User: The target is a CVNH domain-containing protein from Rhizobiaceae.

Target sequence: MRSLALFAACGCVSGVSIAAPTFLDGAYGNAEGCIYAKTGESSGADAFFLLNDEGITTATAYCQFEGTAAKTASGFSIRTRCDAEGEVGPKETVALDRSAMGYTIRFNDGTTWGPLSQCRR

Starting nanobody sequence: QVQLQESGGGLVQPGGSLRLSCAASGFYFGLYAMYWVRQAPEKGLEWVSTINARGDKTYYKDSVKGRFTVSRDNAKNTLYLQMNSLKPEDAAQYYCAKPLEIDLGLGTVILSRGQGTQVTVSS

Modelled complex:
């Protein structure tokens, strides 16, 4: 059992936990997307983009990530399926390219969305 | 392969009407806002209209507002522009366009367009 805590004076506690697979260090978005990440409510703006470990959310679509992200030279690639207006689209692998500004999402057709900045806590 | 094929242009008299169509393929049409742009001879590209991915929000250049109506049918992967009360200054090559790069840092969108369809308004 890996959960045996080392005796430490600083109050560190190790326990058995099943962490969700995470490959991002938080949520990323434009201003409207990050408001949604914090409040759970959309402002109704058209320019709404949110990226997290679960997928990509826009004003009109949700692209659910499937499986495990693969590390690439510039960030990650991950399988996704977008649902727009209740209509399920094809599966595709998207690239998540890291830069100093955050992540840019790249679709198979060459379309890019970004950069998405890390959302503040 | 992304393809945008415009049709429905032609010759009309001032005050007449035309309906443009754009057949889209090679991408998930319902995921993207779509655009109409136009170019008159010896002029640059001019934005005409935008429709969001859902099709429930539309935007128009002031000079066409009230005369032009953009719409889409996501089941048919088709974008439309109904043009009423046409004026000589509306004569141009009309292009259907999709976003190629949405730059959220600069607040700009780079578009990929089709071959266009010619609208001629003769006096």
């Amino acid at each position: 059992m890996r959960s045996l805590a080392l005796f430490a004076a600083c109050g560190c506690v190790s326990g058995v936990s099943i962490a969700a697979p995470t490959f991002l260090d938080g949520a990323y978005g434009n201003a409207e997307g990050c408001i949604y990440a914090k409040t759970g409510e959309s402002s109704g703006a058209d320019a709404f983009f949110l990226l997290n470990d679960e997928g990509i959310t826009t004003a009109t679509a949700y692209c659910q990530f499937e499986g495990t992200a693969a590390k690439t030279a510039s960030g990650f690639s991950i399988r996704t399926r977008c649902d727009a207006e209740g209509e399920v689209g094809p599966k595709e692998t998207v690239a998540l390219d890291r830069s100093a500004m955050g992540y840019t999402i790249r679709f198979n057709d060459g379309t890019t969305w970004g950069p998405l900045s890390q959302c503040r806590r | 392969q992304v393809q945008l094929q415009e049709s429905g242009g032609g010759l009309v008299q001032p005050g007449g009407s035309l309906r443009l169509s754009c057949a889209a393929s090679g991408f998930y049409f319902g995921l993207y806002a779509m655009y109409w742009v136009r170019q008159a001879p010896e002029k640059g590209l001019e934005w005409v209209s935008t429709i969001n991915a859902r099709g429930d929000k539309t935007y128009y250049k002031d000079s066409v507002k009230g005369r032009f109506t953009v719409s889409r049918d996501n089941a048919k992967n088709t974008l439309y522009l109904q043009m009423n009360s046409l004026k000589p200054e509306d004569a141009a090559q009309y292009y259907c366009a999709k976003p190629l790069e949405i730059d959220l840092g600069l607040g700009t969108v780079i578009l990929s367009r089709g071959q266009g369809t010619q609208v001629t308004v003769s006096s």

Reply: All structures and binding outcomes discussed here are computed predictions, not measurements.

User: What does Y28E, in the binder's CDR1, do?

Reply: Predicted binding is greatly reduced. Y28 rests against the target's C82, A84, G89 and P90 and hydrogen bonds to the backbone of A84 and E87. With glutamate, the binder cannot be placed reliably, probably because a charged group is a poor substitute for a ring on this largely nonpolar patch. The starting design remains the running best.

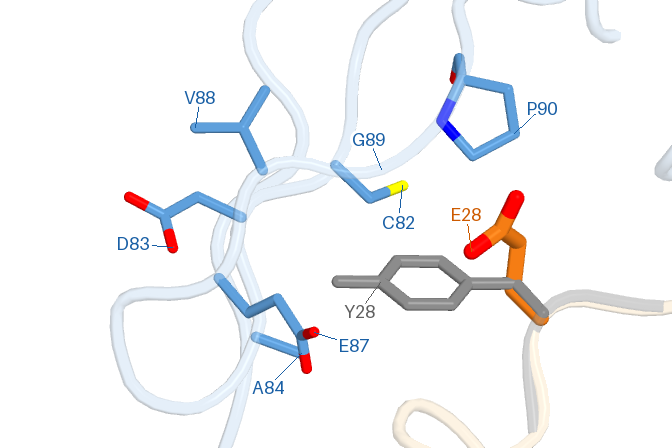
Y28E laid onto the earlier design's pose, with the old side chain gray, the new one orange and target residues, including C82, A84 and P90, blue. Each close-up shows one of several predicted models, with close polar atoms joined by dashes; the text follows the consensus of the predictions, so the two can differ.

User: And Y32M, in the same loop?

Reply: The change is predicted to be neutral and is not kept. Methionine preserves the tyrosine's contacts with the target's T111 and W113 but gives up its hydrogen bond to D109. This suggests that the packing matters more here than that bond.

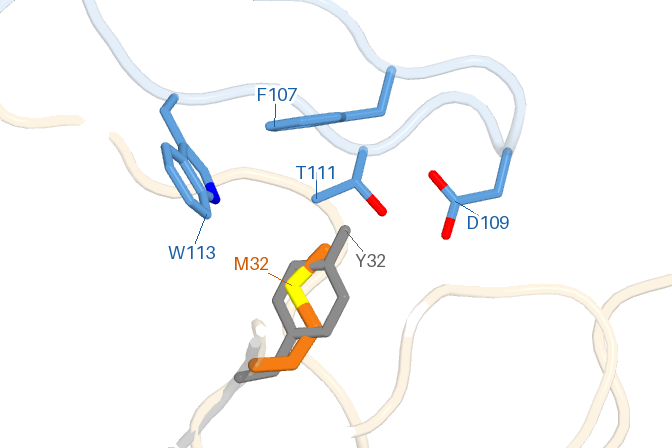
Y32M beside the target's F107, D109, T111 and W113.

User: What about I102V in CDR3?

Reply: Predicted binding is improved, and this mutant becomes the running best. Both residues form backbone hydrogen bonds with the target's T112 and G114 and lean on W113. Valine, one carbon smaller, no longer reaches the target's F49. It may fit more easily between the paired backbones, but the contacts alone do not explain the gain.

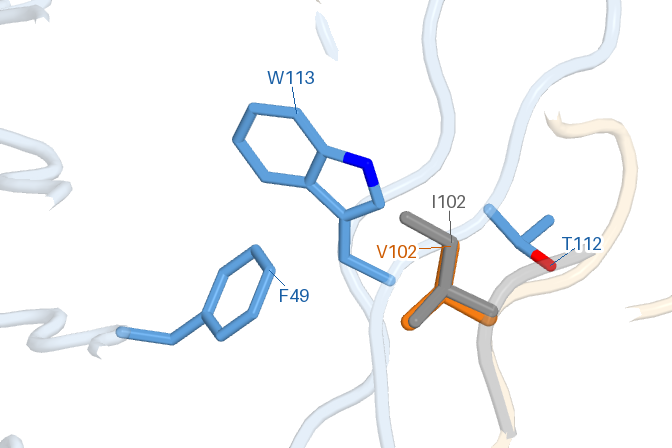
I102V with the target's F49, T112 and W113.

User: What happens when Y28F/P99Y is added?

Reply: The predicted effect is strongly negative, so the pair is dropped. In the running best, Y28 covers the target patch around C82 and P90, while P99 in CDR3 only grazes the target's T111. The mutant has no dependable modelled complex, and this result alone cannot assign the loss to either change.

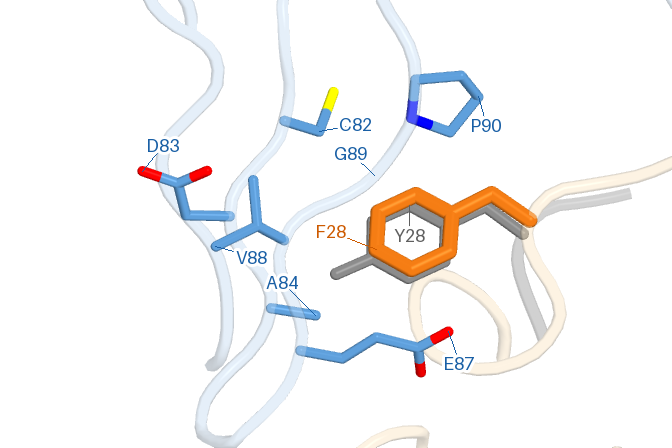
Y28F, one change of the pair, near the target's C82, A84, E87 and P90.

User: How does L31N in CDR1 fare?

Reply: This mutant is predicted to bind far more weakly. L31 nestles against the target's C82, F107 and W113, a hydrophobic cluster. With asparagine, no convincing binding mode emerges, plausibly because its amide would shed water without finding hydrogen-bond partners. Leucine stays.

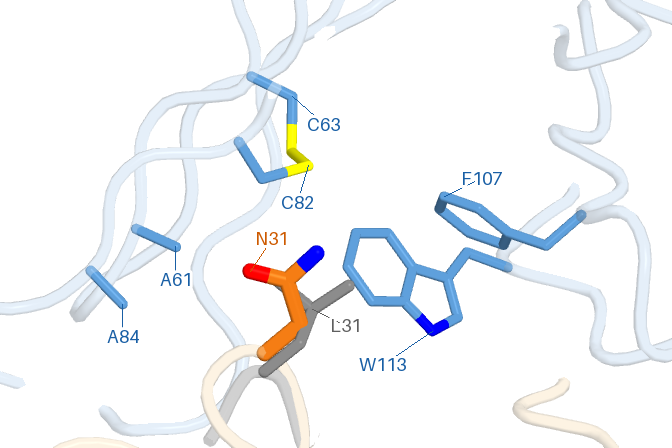
L31N among the target's A61, C63, C82, F107 and W113.

User: What does D103P do in CDR3?

Reply: It is computed to be highly unfavorable and is discarded. D103 only brushes the target's G114 and P115, yet proline leaves the binder's placement uncertain. The binder's flanking V102 and L104 both hydrogen bond to the target backbone, so proline's constrained ring may distort a stretch that needs to lie extended.

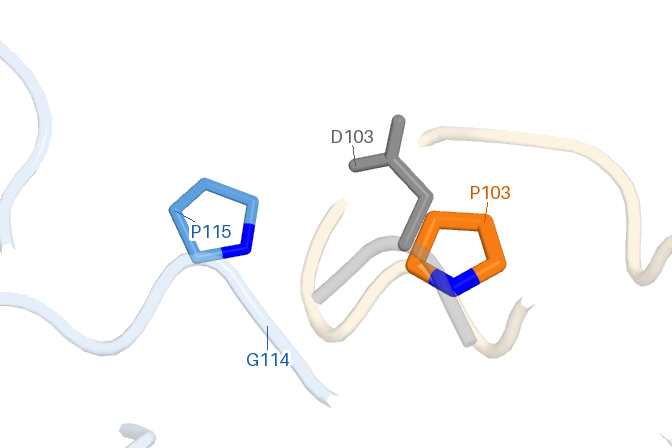
D103P next to the target's G114 and P115.

User: And G30F in CDR1?

Reply: Predicted binding is sharply reduced, leaving the running best as it is. G30 makes only marginal contact near the target's A84, and the mutant gives no trustworthy arrangement to inspect. There may be too little room for a large aromatic side chain.

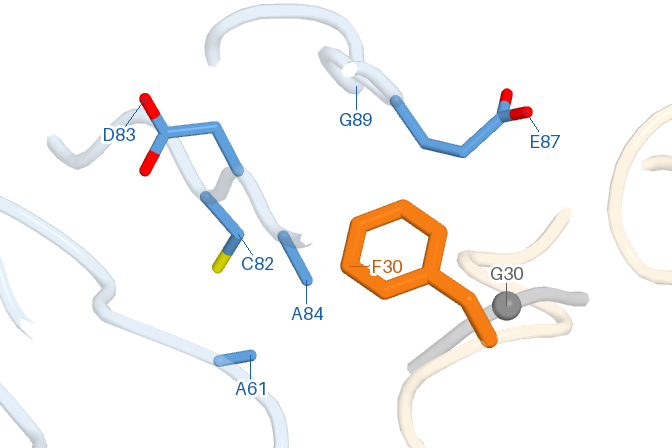
G30F with target residues including A61, C82, A84 and E87.

User: What is the result of E101L in CDR3?

Reply: The change is predicted to be deleterious, so glutamate is retained. E101 hardly meets the target's T112, whereas leucine lies against it. That closer contact does not account for the loss, though a mostly exposed position might suit a charged residue better.

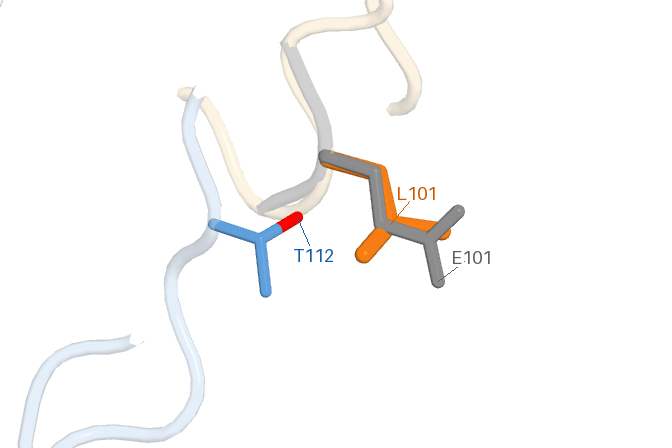
E101L beside the target's T112.

User: How about R54N/L100T, spanning CDR2 and CDR3?

Reply: Together they are computed to be very unfavorable, and neither is kept. R54 forms a salt bridge with the target's E85, contacts T60 and hydrogen bonds to the backbone of A59. The binder's L100 pairs its backbone with that of the target's T112. The mutant cannot be positioned with confidence. Losing the salt bridge is a plausible cause, but the two effects cannot be separated.

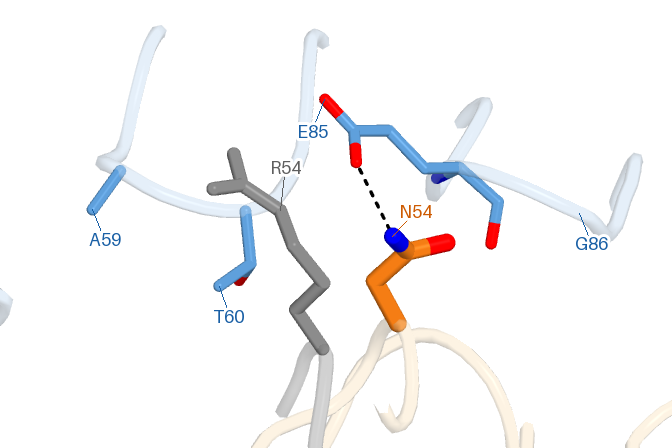
R54N, one change of the pair, with the target's A59, T60, E85 and G86.

User: What does L31F give?

Reply: The predicted effect is strongly negative, and L31 stays. Leucine's fit against the target's C82, F107 and W113 gives way to an unreliable model of the complex. Since both asparagine and phenylalanine fare badly, the site seems to select for shape as well as hydrophobicity, and a rigid ring may be too bulky.

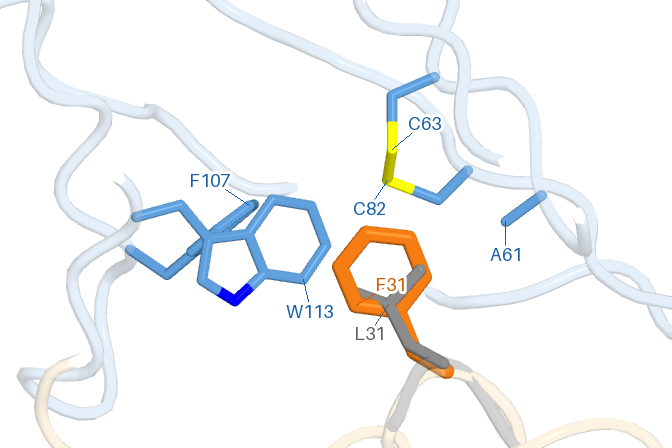
L31F among the target's A61, C63, C82, F107 and W113.

User: And Y28F without P99Y?

Reply: This mutant is predicted to bind more tightly, making Y28F/I102V the running best. Phenylalanine loses tyrosine's hydrogen bonds to the target backbone but keeps the contacts with C82, A84, G89 and P90, and also lies against E87. The ring appears to be what counts, and the hydroxyl may not repay the cost of leaving water. The result also points to P99Y as the damaging change in the earlier pair, perhaps because proline shapes CDR3.

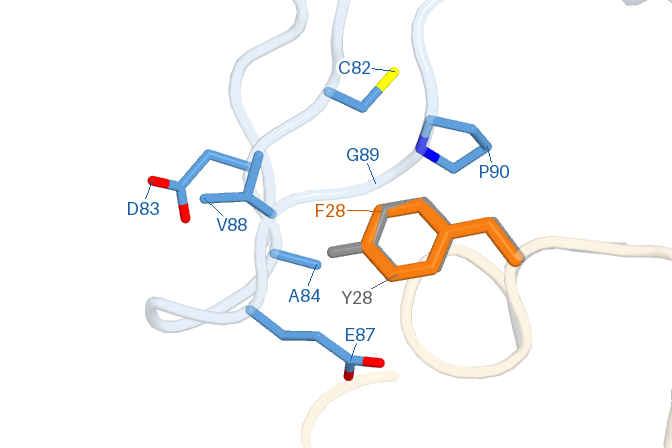
Y28F with the target's C82, A84, E87, G89 and P90.

User: What about L31M?

Reply: Predicted binding is essentially unchanged, so the running best keeps leucine. Methionine meets the same target residues, C82, F107 and W113, and reaches A61 as well. Being both nonpolar and flexible, it can presumably adapt to a space that suits neither asparagine nor phenylalanine.

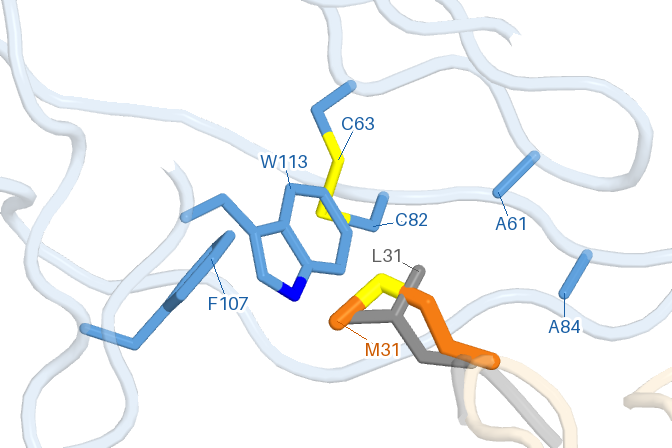
L31M among the target's A61, C82, F107 and W113.

User: How does F27H in CDR1 turn out?

Reply: It is computed to be unfavorable and is not carried forward. Either ring makes only glancing contact with the target's D109, so the interface offers no clear explanation. Phenylalanine may help support the fold of CDR1 itself.

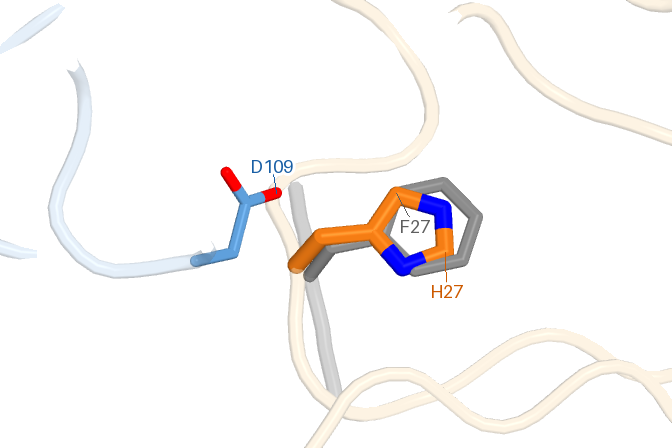
F27H near the target's D109.

User: What happens with L104Q in CDR3?

Reply: Predicted binding is reduced, and leucine is retained. L104 sits against the target's F49, G114 and L116 and shares a backbone hydrogen bond with G114. Glutamine keeps only the F49 contact. Elsewhere, the binder's F28 gains contact with the target's V88, but its L31 parts from F107 and its K57 loses a hydrogen bond to the target's G44. A polar side chain probably anchors this stretch less well, letting the binder shift.

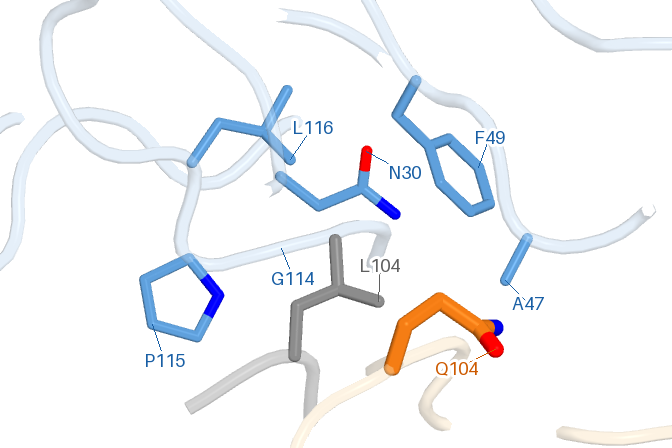
L104Q with target residues including F49, G114, P115 and L116.

User: And G30P/G105L, in CDR1 and CDR3?

Reply: The pair is predicted to be beneficial and joins the running best. Both glycines scarcely engage the target, whereas P30 settles against the target's A84 and E87, and L105 against its M101 and P115. The binder's F27 and F28 also gain contacts with the target's D109 and V88, respectively. Replacing glycines may add nonpolar contact while stiffening the loops, with proline compact enough to fit where phenylalanine apparently does not. Neither change can be credited alone.

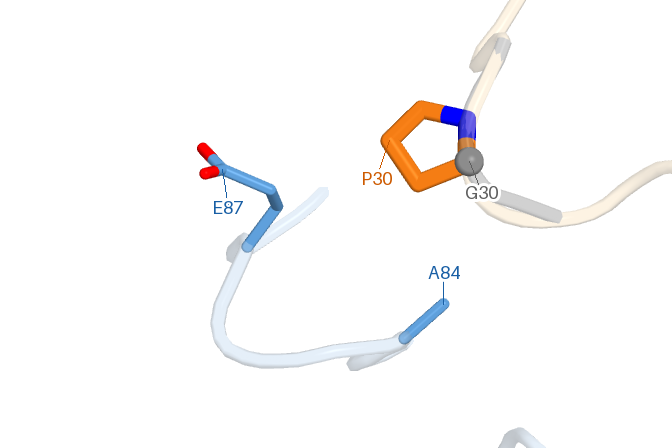
G30P, one change of the pair, beside the target's A84 and E87.

User: What does A53L do in CDR2?

Reply: The mutant is predicted to bind much more weakly and is set aside. A53 tucks against the target's T60, while leucine contacts E85 instead, and the binder's Y32 loses its contact with the target's W113. The larger side chain likely nudges the binder out of position.

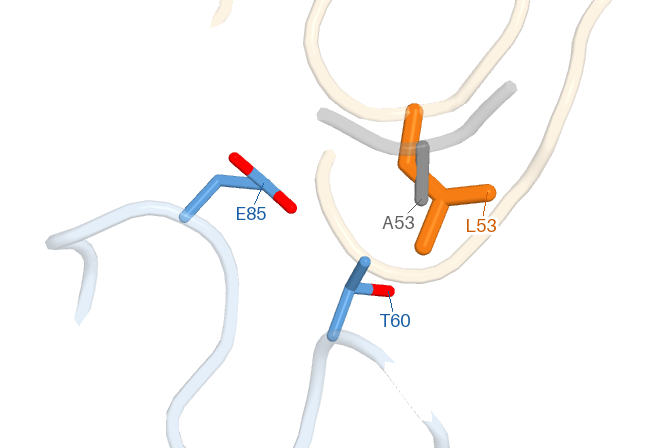
A53L with the target's T60 and E85.

User: How about L104R?

Reply: This change is predicted to be strongly deleterious, so L104 stays. Leucine covers the target's F49 and L116 and pairs with the backbone of G114, but with arginine no well-defined complex is predicted. Taken with L104Q, this suggests that the hydrophobic patch tolerates a polar group poorly and a long, charged one even less.

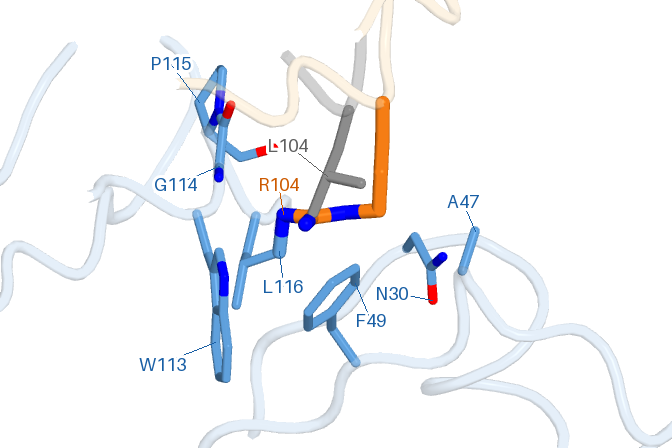
L104R with target residues including F49, W113, G114 and L116.

User: Which design ranks highest overall?

Reply: It is Y28F/G30P/I102V/G105L, which has a confidently modelled interface and greatly improved predicted binding relative to the starting design.

Its sequence: QVQLQESGGGLVQPGGSLRLSCAASGFFFPLYAMYWVRQAPEKGLEWVSTINARGDKTYYKDSVKGRFTVSRDNAKNTLYLQMNSLKPEDAAQYYCAKPLEVDLLLGTVILSRGQGTQVTVSS

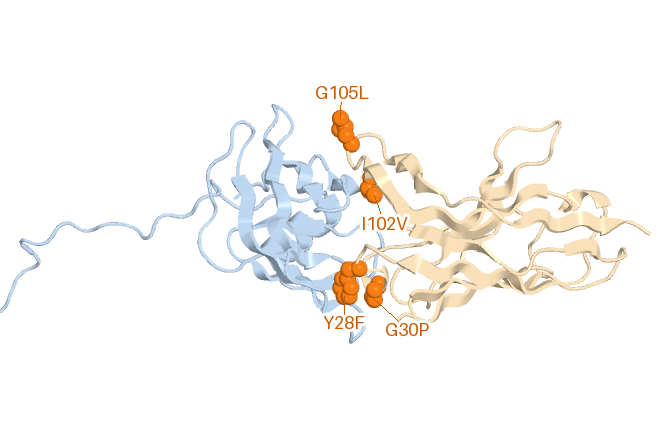
The whole final complex, with the target pale blue, the binder pale orange and the side chains of Y28F/G30P/I102V/G105L as orange spheres.

User: What does this target want from a binder?

Reply: The predictions favor well-fitted hydrophobic side chains combined with backbone pairing. In CDR1, that means an aromatic ring at 28, preferably phenylalanine, over the target's C82, A84 and P90, and leucine or methionine at 31 against its C82, F107 and W113. Binder position 32 accepts tyrosine or methionine.

In CDR3, positions 100, 102 and 104 hydrogen bond to the target strand at T112 and G114, with valine preferred to isoleucine at 102 and leucine favored at 104. The binder's P30 and L105 are favored as a pair.

Salt bridges complete the modelled interface, linking the binder's R54, K57 and K98 to the target's E85, D46 and D109, respectively, although no mutant isolates their contributions.

The predictions disfavor polar or charged replacements at binder positions 28, 31 and 104, bulky rings at 30 and 31, a large residue at 53 and proline at 103. They also favor keeping F27, P99 and E101, which suggests that a residue can matter even when it has little contact with the target.